# Nanobody variants against the Cren protein of Ignisphaera aggregans

The target, Cren: MGLKHKKYIYVARADGYYVKIRVLKSRTDEESRYMVIGPKVREPPLNAQVIREDQLPDKIKTELYTV

The starting nanobody, numbered sequentially along its chain: EVQLVESGGGLVQAGDSLRLSCTASGRTFSNYYSAWFRQAPGKEREFVSVISWSSGSTDYADSVRGRFSISADSAKNTVYLQMNSLKPEDTAVYYCAVLDRVRFGSMLTRDIYDHWGQGTQVTVSS

Predicted structure:
């Protein structure tokens, strides 16, 4: 079962960059619900959703800083 | 505190142009985004256009893309909406809005904006 629309959002990092991630709503495990895509950008698209990194599992928060 | 005053609305005929202005007072824009929304009778307030003050990036609702143009003048603390090829379905109260803090959410969403003007009426007759 594939999603009809992939959901991409951006996460604001503490260093002022934003990172594109993919949300996989069908995944039951919270750590597998997110895929870090990148690259980091200074300003995401204006129509994009931006969230705080506090809303993410610790493993994903660590991955945000590898890109 | 930021106060926003829209102007430039009026009654025009289909095919005409209008230019709306939104002037901020109180403090200089250190904010990063200004937007226009509109509300037709019996409808929800809907996104029209947004500009990033820092990058100059813009976005538009599909219904106005190619006809409307947003711009900003930092010297005058003013944002403009140039509305060309107006249609009766553009009839609405037009509101300017500002986000002057760190961005979270989508810029197309009315709830993200901190400050709103009182609105200016645009009426397009057929």

All structures and binding outcomes here were predicted by computation, and none was measured.

## 1. Y33V+S57Y+D59L

Put simply, Y33V+S57Y+D59L was predicted to make the binder hold the target far less tightly. All three original side chains had rested against the target's L46, and the binder's Y33 had also hydrogen-bonded to the target's E43. Valine could not supply that bond, which may have mattered, but no reliable pose emerged to show it. The starting design remained the incumbent, the best so far.

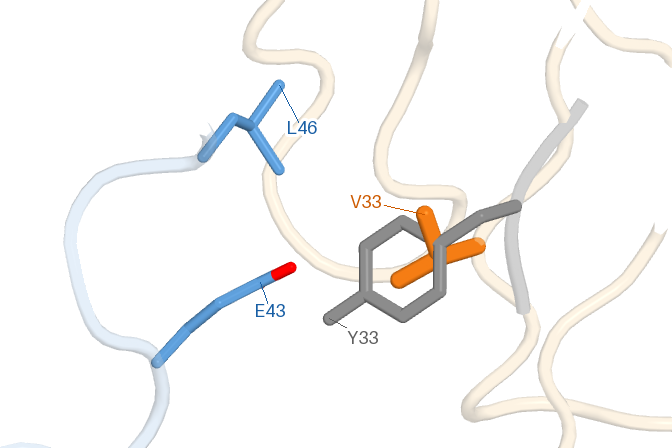
Y33V beside the target's E43 and L46, with the old side chain in gray, the new one in orange and target residues in blue. Dashes in these pictures mark polar contacts in a single prediction; the description keeps to bonds found in a majority of the models.

## 2. V50T+D59N

For the V50T+D59N variant, predicted affinity fell relative to the incumbent. Both CDR2 positions had touched the target's L46. Threonine put a hydroxyl where a methyl had been, perhaps a poor partner for leucine, while asparagine removed a charge. The model could not place this variant with confidence, and it was dropped.

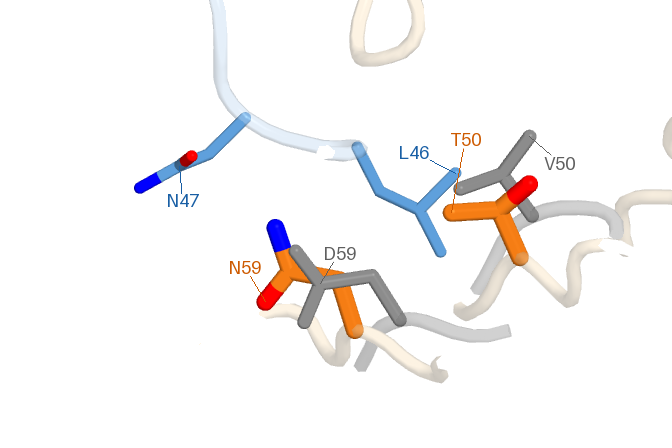
V50T and D59N near the target's L46 and N47.

## 3. S34T+S54F+F104R+L108F

For S34T+S54F+F104R+L108F, the computed call was better, and it became the incumbent. The binder's F54 lay against the target's E43, which serine had only grazed. Binder position 34 still made no steady contact, and 108 still met the target's N47. In CDR3, V102 and R103 picked up the target's Y18, while M107 let go of the target's L46.

Oddly, F104R traded packing on the target's A12, I51 and R52 for a positive charge near R52, itself positive. The added packing elsewhere may have outweighed that, but no single replacement could take the credit.

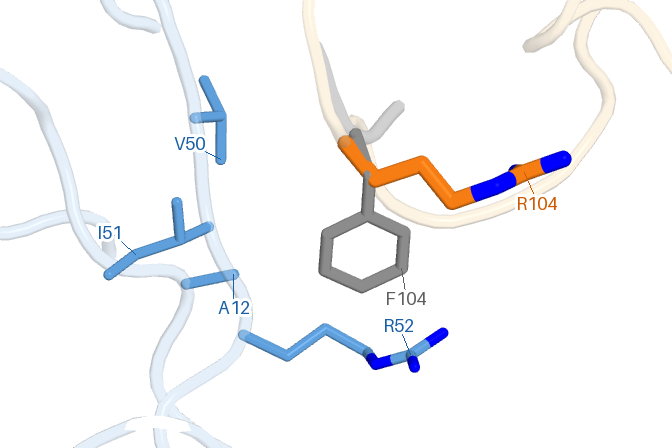
F104R among the target's A12, V50, I51 and R52.

## 4. R103Y+F108N

Here's what R103Y+F108N did in the model: it lowered affinity sharply. The binder's R103 had hydrogen-bonded to the target backbone at P44, P45 and A48, a network tyrosine would struggle to copy. Asparagine also removed the ring that had met the target's N47. With no dependable pose, the cause stayed open, and the incumbent stood.

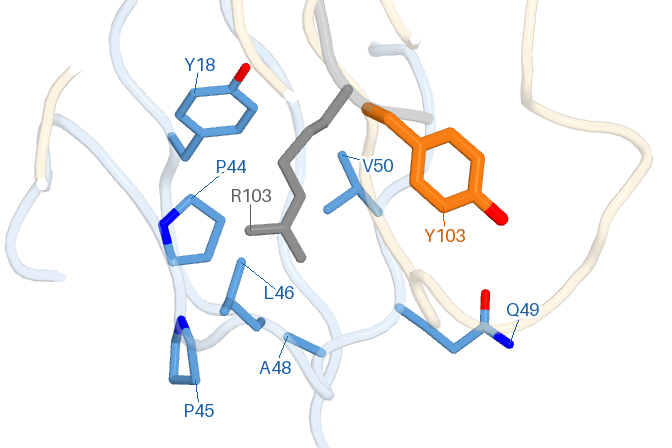
R103Y, laid onto the incumbent's pose, near the target's Y18 and the stretch from P44 to V50.

## 5. F54Y+G105P+S106N

Following F54Y+G105P+S106N, the target was expected to be bound far more weakly than by the incumbent. The binder's G105 had formed a backbone-to-backbone hydrogen bond with the target's V50. Proline lacks an amide hydrogen and restricts the chain, so it was a plausible culprit, although F54 had also packed on the target's E43. The pose was uncertain, and nothing was kept.

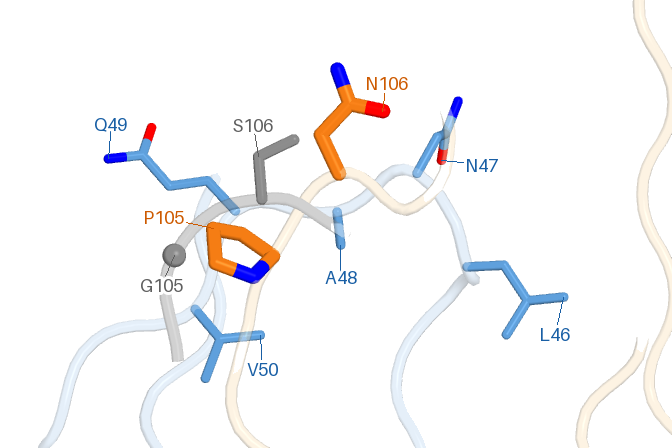
G105P and S106N alongside target residues L46 to V50.

## 6. V102I+F108L

Put simply, V102I+F108L tightened predicted binding, and both replacements were carried forward. The binder's V102 had touched only the target's Y18. Isoleucine, one carbon larger, also reached the target's P44 and V50, and its backbone hydrogen-bonded to Y18. It seemed to fill that hydrophobic patch better, though the change at 108, still against the target's N47, was not tested separately.

The neighbors rearranged too: the binder's R101 gained a hydrogen bond to the target's Y18, R103 withdrew from it, and M107 returned to the target's L46.

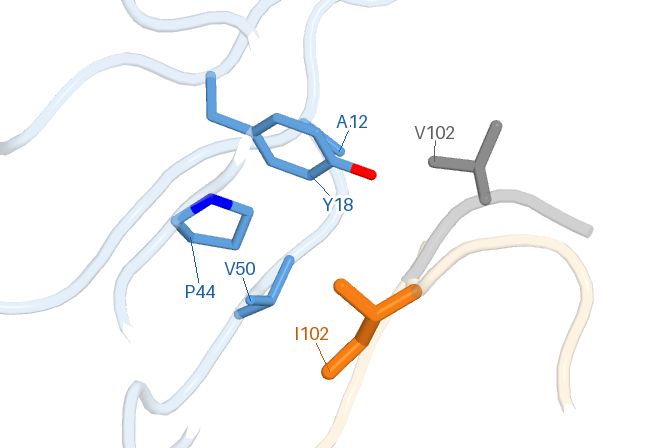
V102I with the target's A12, Y18, P44 and V50.

## 7. S55G+I102V

For the S55G+I102V variant, modelled affinity fell steeply. Glycine lost the hydrogen bond from the binder's S55 to the target's E43, and valine scarcely reached the target's Y18. The binder's R101 lost its bond to Y18 as well. R103 gained bonds to the target backbone from P44 to L46, apparently too little compensation. The incumbent stayed.

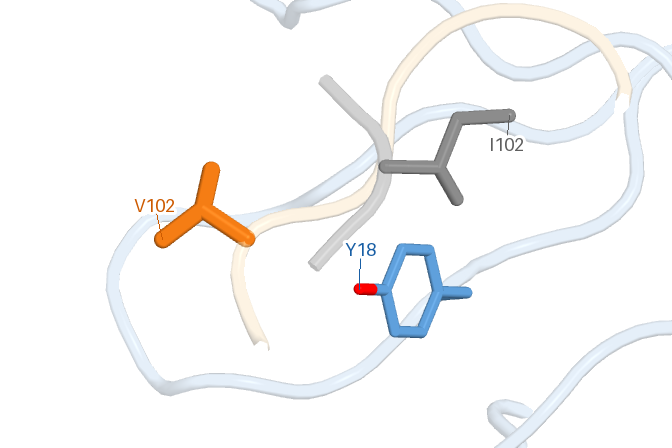
I102V beside the target's Y18, with the old binder laid onto the new pose.

## 8. F54S+R103F+L108Y

For F54S+R103F+L108Y, the predicted call was far worse, and it was discarded. Serine removed a ring that had covered the target's R42 and E43, and tyrosine added bulk by the target's N47. The binder's R103 had by then only brushed the target, so its old contacts explained little. No trustworthy pose was found.

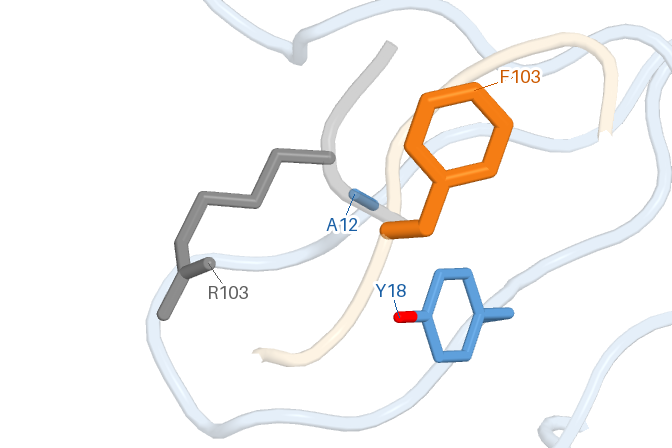
R103F, laid onto the incumbent's pose, near the target's A12 and Y18.

## 9. D59L+R103K+G105A

Here's what D59L+R103K+G105A did: it raised predicted affinity, giving a new incumbent. The binder's L59 packed on the target's N47 as well as L46, plausibly a better match for that leucine than a charged aspartate. D59L had also been in variant 1, so that loss may have come from its companions or the different background.

The binder's K103 stayed at the fringe, and A105 kept the backbone bond to the target's V50. Some packing by the binder's V50, R104 and L108 disappeared, so the contacts explained the gain only partly.

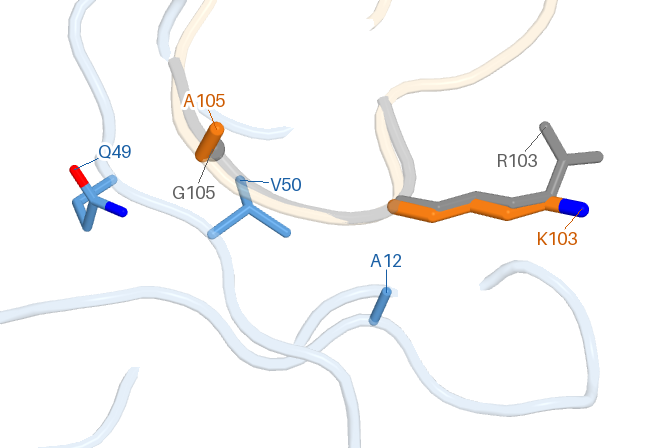
R103K and G105A near the target's A12, Q49 and V50.

## 10. S52R+R104I+S106T+M107W

Following S52R+R104I+S106T+M107W, binding was predicted to be far weaker than the incumbent's. The binder's small S52 had hydrogen-bonded to the target's E43, and M107 had leaned on the target's L46. Arginine and tryptophan may have crowded those sites. Any benefit from removing the positive charge near the target's R52 went unseen, since no convincing pose formed. The variant was set aside.

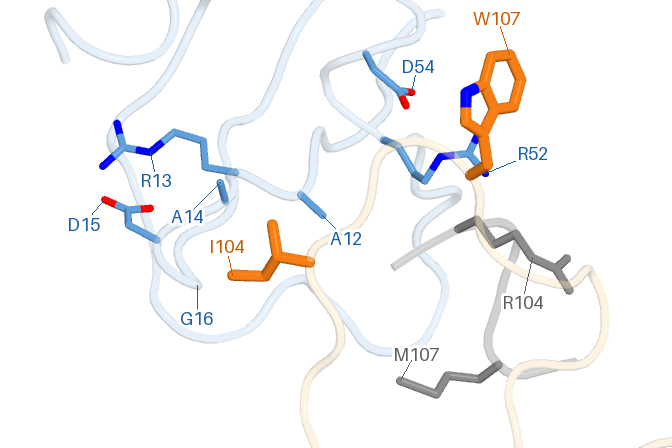
R104I and M107W, laid onto the incumbent's pose, with target residues A12 to G16, R52 and D54.

## 11. Y33G+R101Y

Put simply, Y33G+R101Y greatly loosened the predicted grip, and the incumbent held. Glycine erased the CDR1 side chain that had bonded to the target's E43 and packed on E43 and L46. Tyrosine replaced the arginine bonded to the backbone of the target's R13. Either loss could have mattered, and the pose was unresolved.

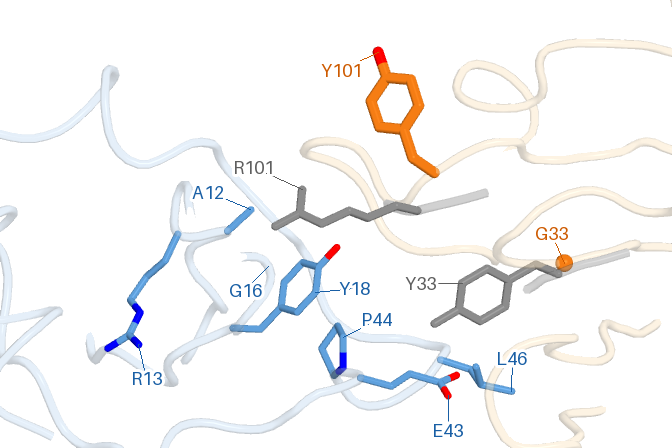
Y33G and R101Y with target residues including R13, Y18, E43 and L46.

## 12. Y33I+R101Y

For the Y33I+R101Y variant, computed affinity also fell far below the incumbent's, without a reliable pose, and it was dropped. Isoleucine offered hydrophobic bulk for the target's L46 but no hydroxyl for its E43. Because R101Y was again present, this did not isolate the role of the binder's Y33.

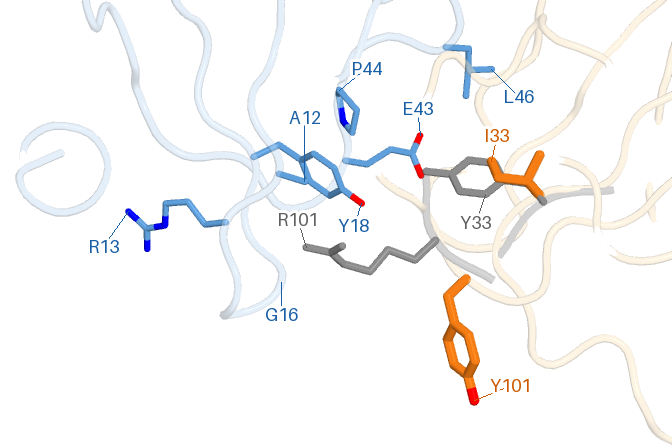
Y33I and R101Y with target residues including R13, Y18, E43 and L46.

## 13. F54S+L59D+K103R+R104F

For F54S+L59D+K103R+R104F, the modelled call was far worse. All four replacements restored starting residues, and the pose shifted. The binder's R103 again bonded to the target backbone at P44, P45, L46 and A48, and F104 packed on the target's R52. However, the binder's I102 lost the target's Y18 and P44, S54 only skimmed the target's E43, and D59 missed the target's N47. The recovered bonds seemed worth less than the lost packing, and the incumbent remained.

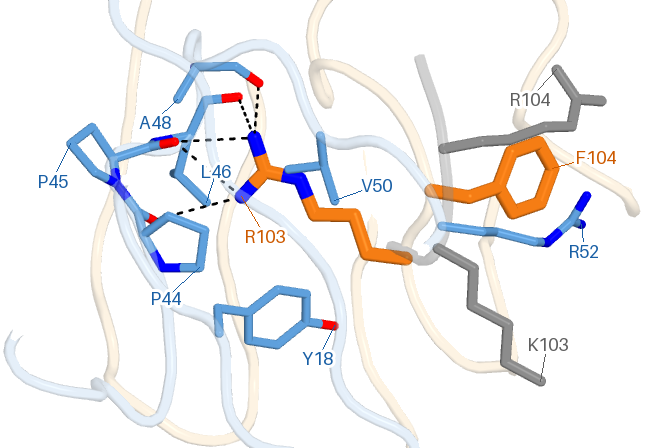
K103R and R104F with target residues including Y18, P44, L46, V50 and R52.

## 14. V50I+F54V+L59Q+R101L

Here's what V50I+F54V+L59Q+R101L did: it cut predicted affinity heavily, so none of it was kept. The binder's V50 had hardly touched the target. The other replacements shrank the side chain over the target's R42 and E43, put a polar group by its L46, and removed the donor to its R13 backbone. Without a credible pose, these could not be weighed separately.

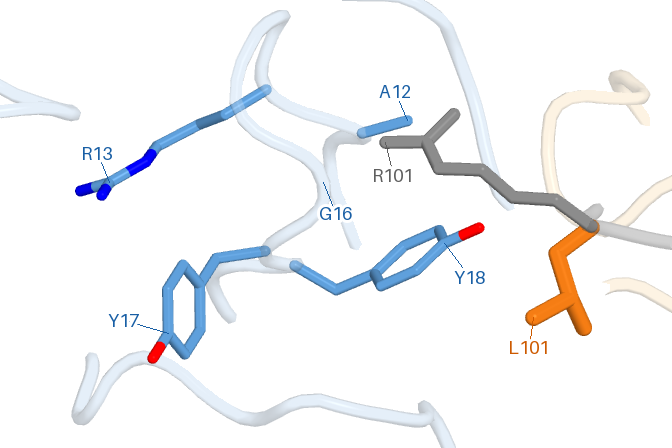
R101L near the target's A12, R13 and G16 to Y18.

## 15. S52D+S55E+R104Q+A105P

Following S52D+S55E+R104Q+A105P, the target was expected to be held far less well, and the incumbent stood. Both binder serines had hydrogen-bonded to the target's E43, which acidic side chains would probably repel. Proline again threatened the backbone pairing with the target's V50. These remained inferences, as the model found no firm placement.

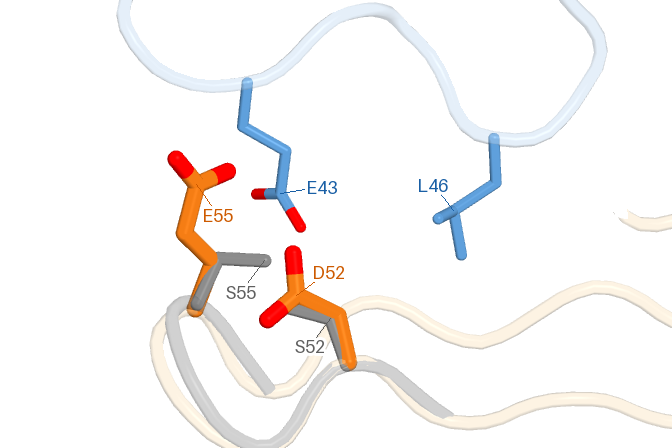
S52D and S55E, laid onto the incumbent's pose, beside the target's E43 and L46.

## 16. S52T+F54T+L59R+S106R

Put simply, S52T+F54T+L59R+S106R left predicted binding far weaker, with an uncertain pose, and was not kept. Threonine preserved a hydroxyl at binder position 52 but added a branch near the target's E43. The ring at 54 was gone, and arginines replaced the leucine against the target's L46 and a serine that had made little contact. Lost packing and crowding were both plausible.

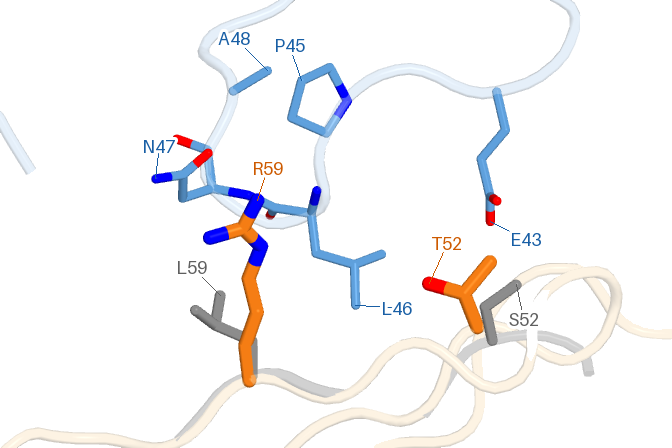
S52T and L59R, laid onto the incumbent's pose, near the target's E43 and P45 to A48.

## What the predictions favored

The best design was variant 9: EVQLVESGGGLVQAGDSLRLSCTASGRTFSNYYTAWFRQAPGKEREFVSVISWFSGSTLYADSVRGRFSISADSAKNTVYLQMNSLKPEDTAVYYCAVLDRIKRASMLTRDIYDHWGQGTQVTVSS

It carried S34T+S54F+D59L+V102I+R103K+F104R+G105A, and was predicted to bind far better than the start, with a confidently modelled interface.

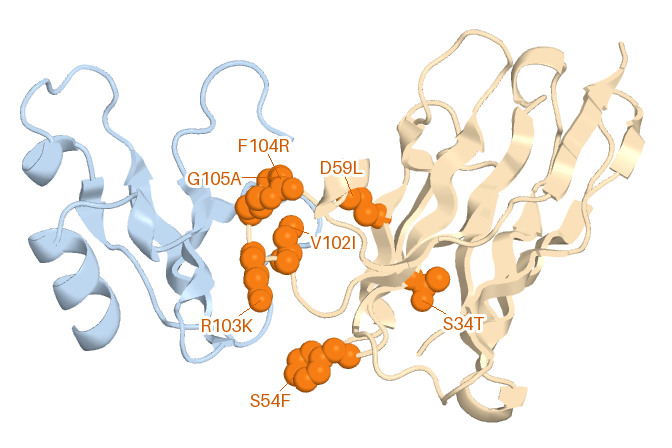
The whole final complex, with the target in pale blue, the binder in pale orange and side chains that differ from the start as orange spheres.

Every variant combined replacements, so these preferences were inferred from groups. Around the target's E43, the predictions favored neutral hydroxyl donors, the binder's Y33, S52 and S55, with F54 covering the target's R42 and E43. At the target's L46, they favored packing from the binder's Y33, S57, L59 and M107.

In CDR3, they favored isoleucine at 102 against the target's Y18, P44 and V50, arginine at 101 for the target's R13 backbone, and a small residue at 105 to pair with the backbone of the target's V50. Arginine at 104 was tolerated despite the nearby like charge.

The predictions argued against acidic or bulky replacements for the serines bonded to the target's E43, proline at binder position 105, aromatics at 103, and giving up the binder's Y33, F54 or R101.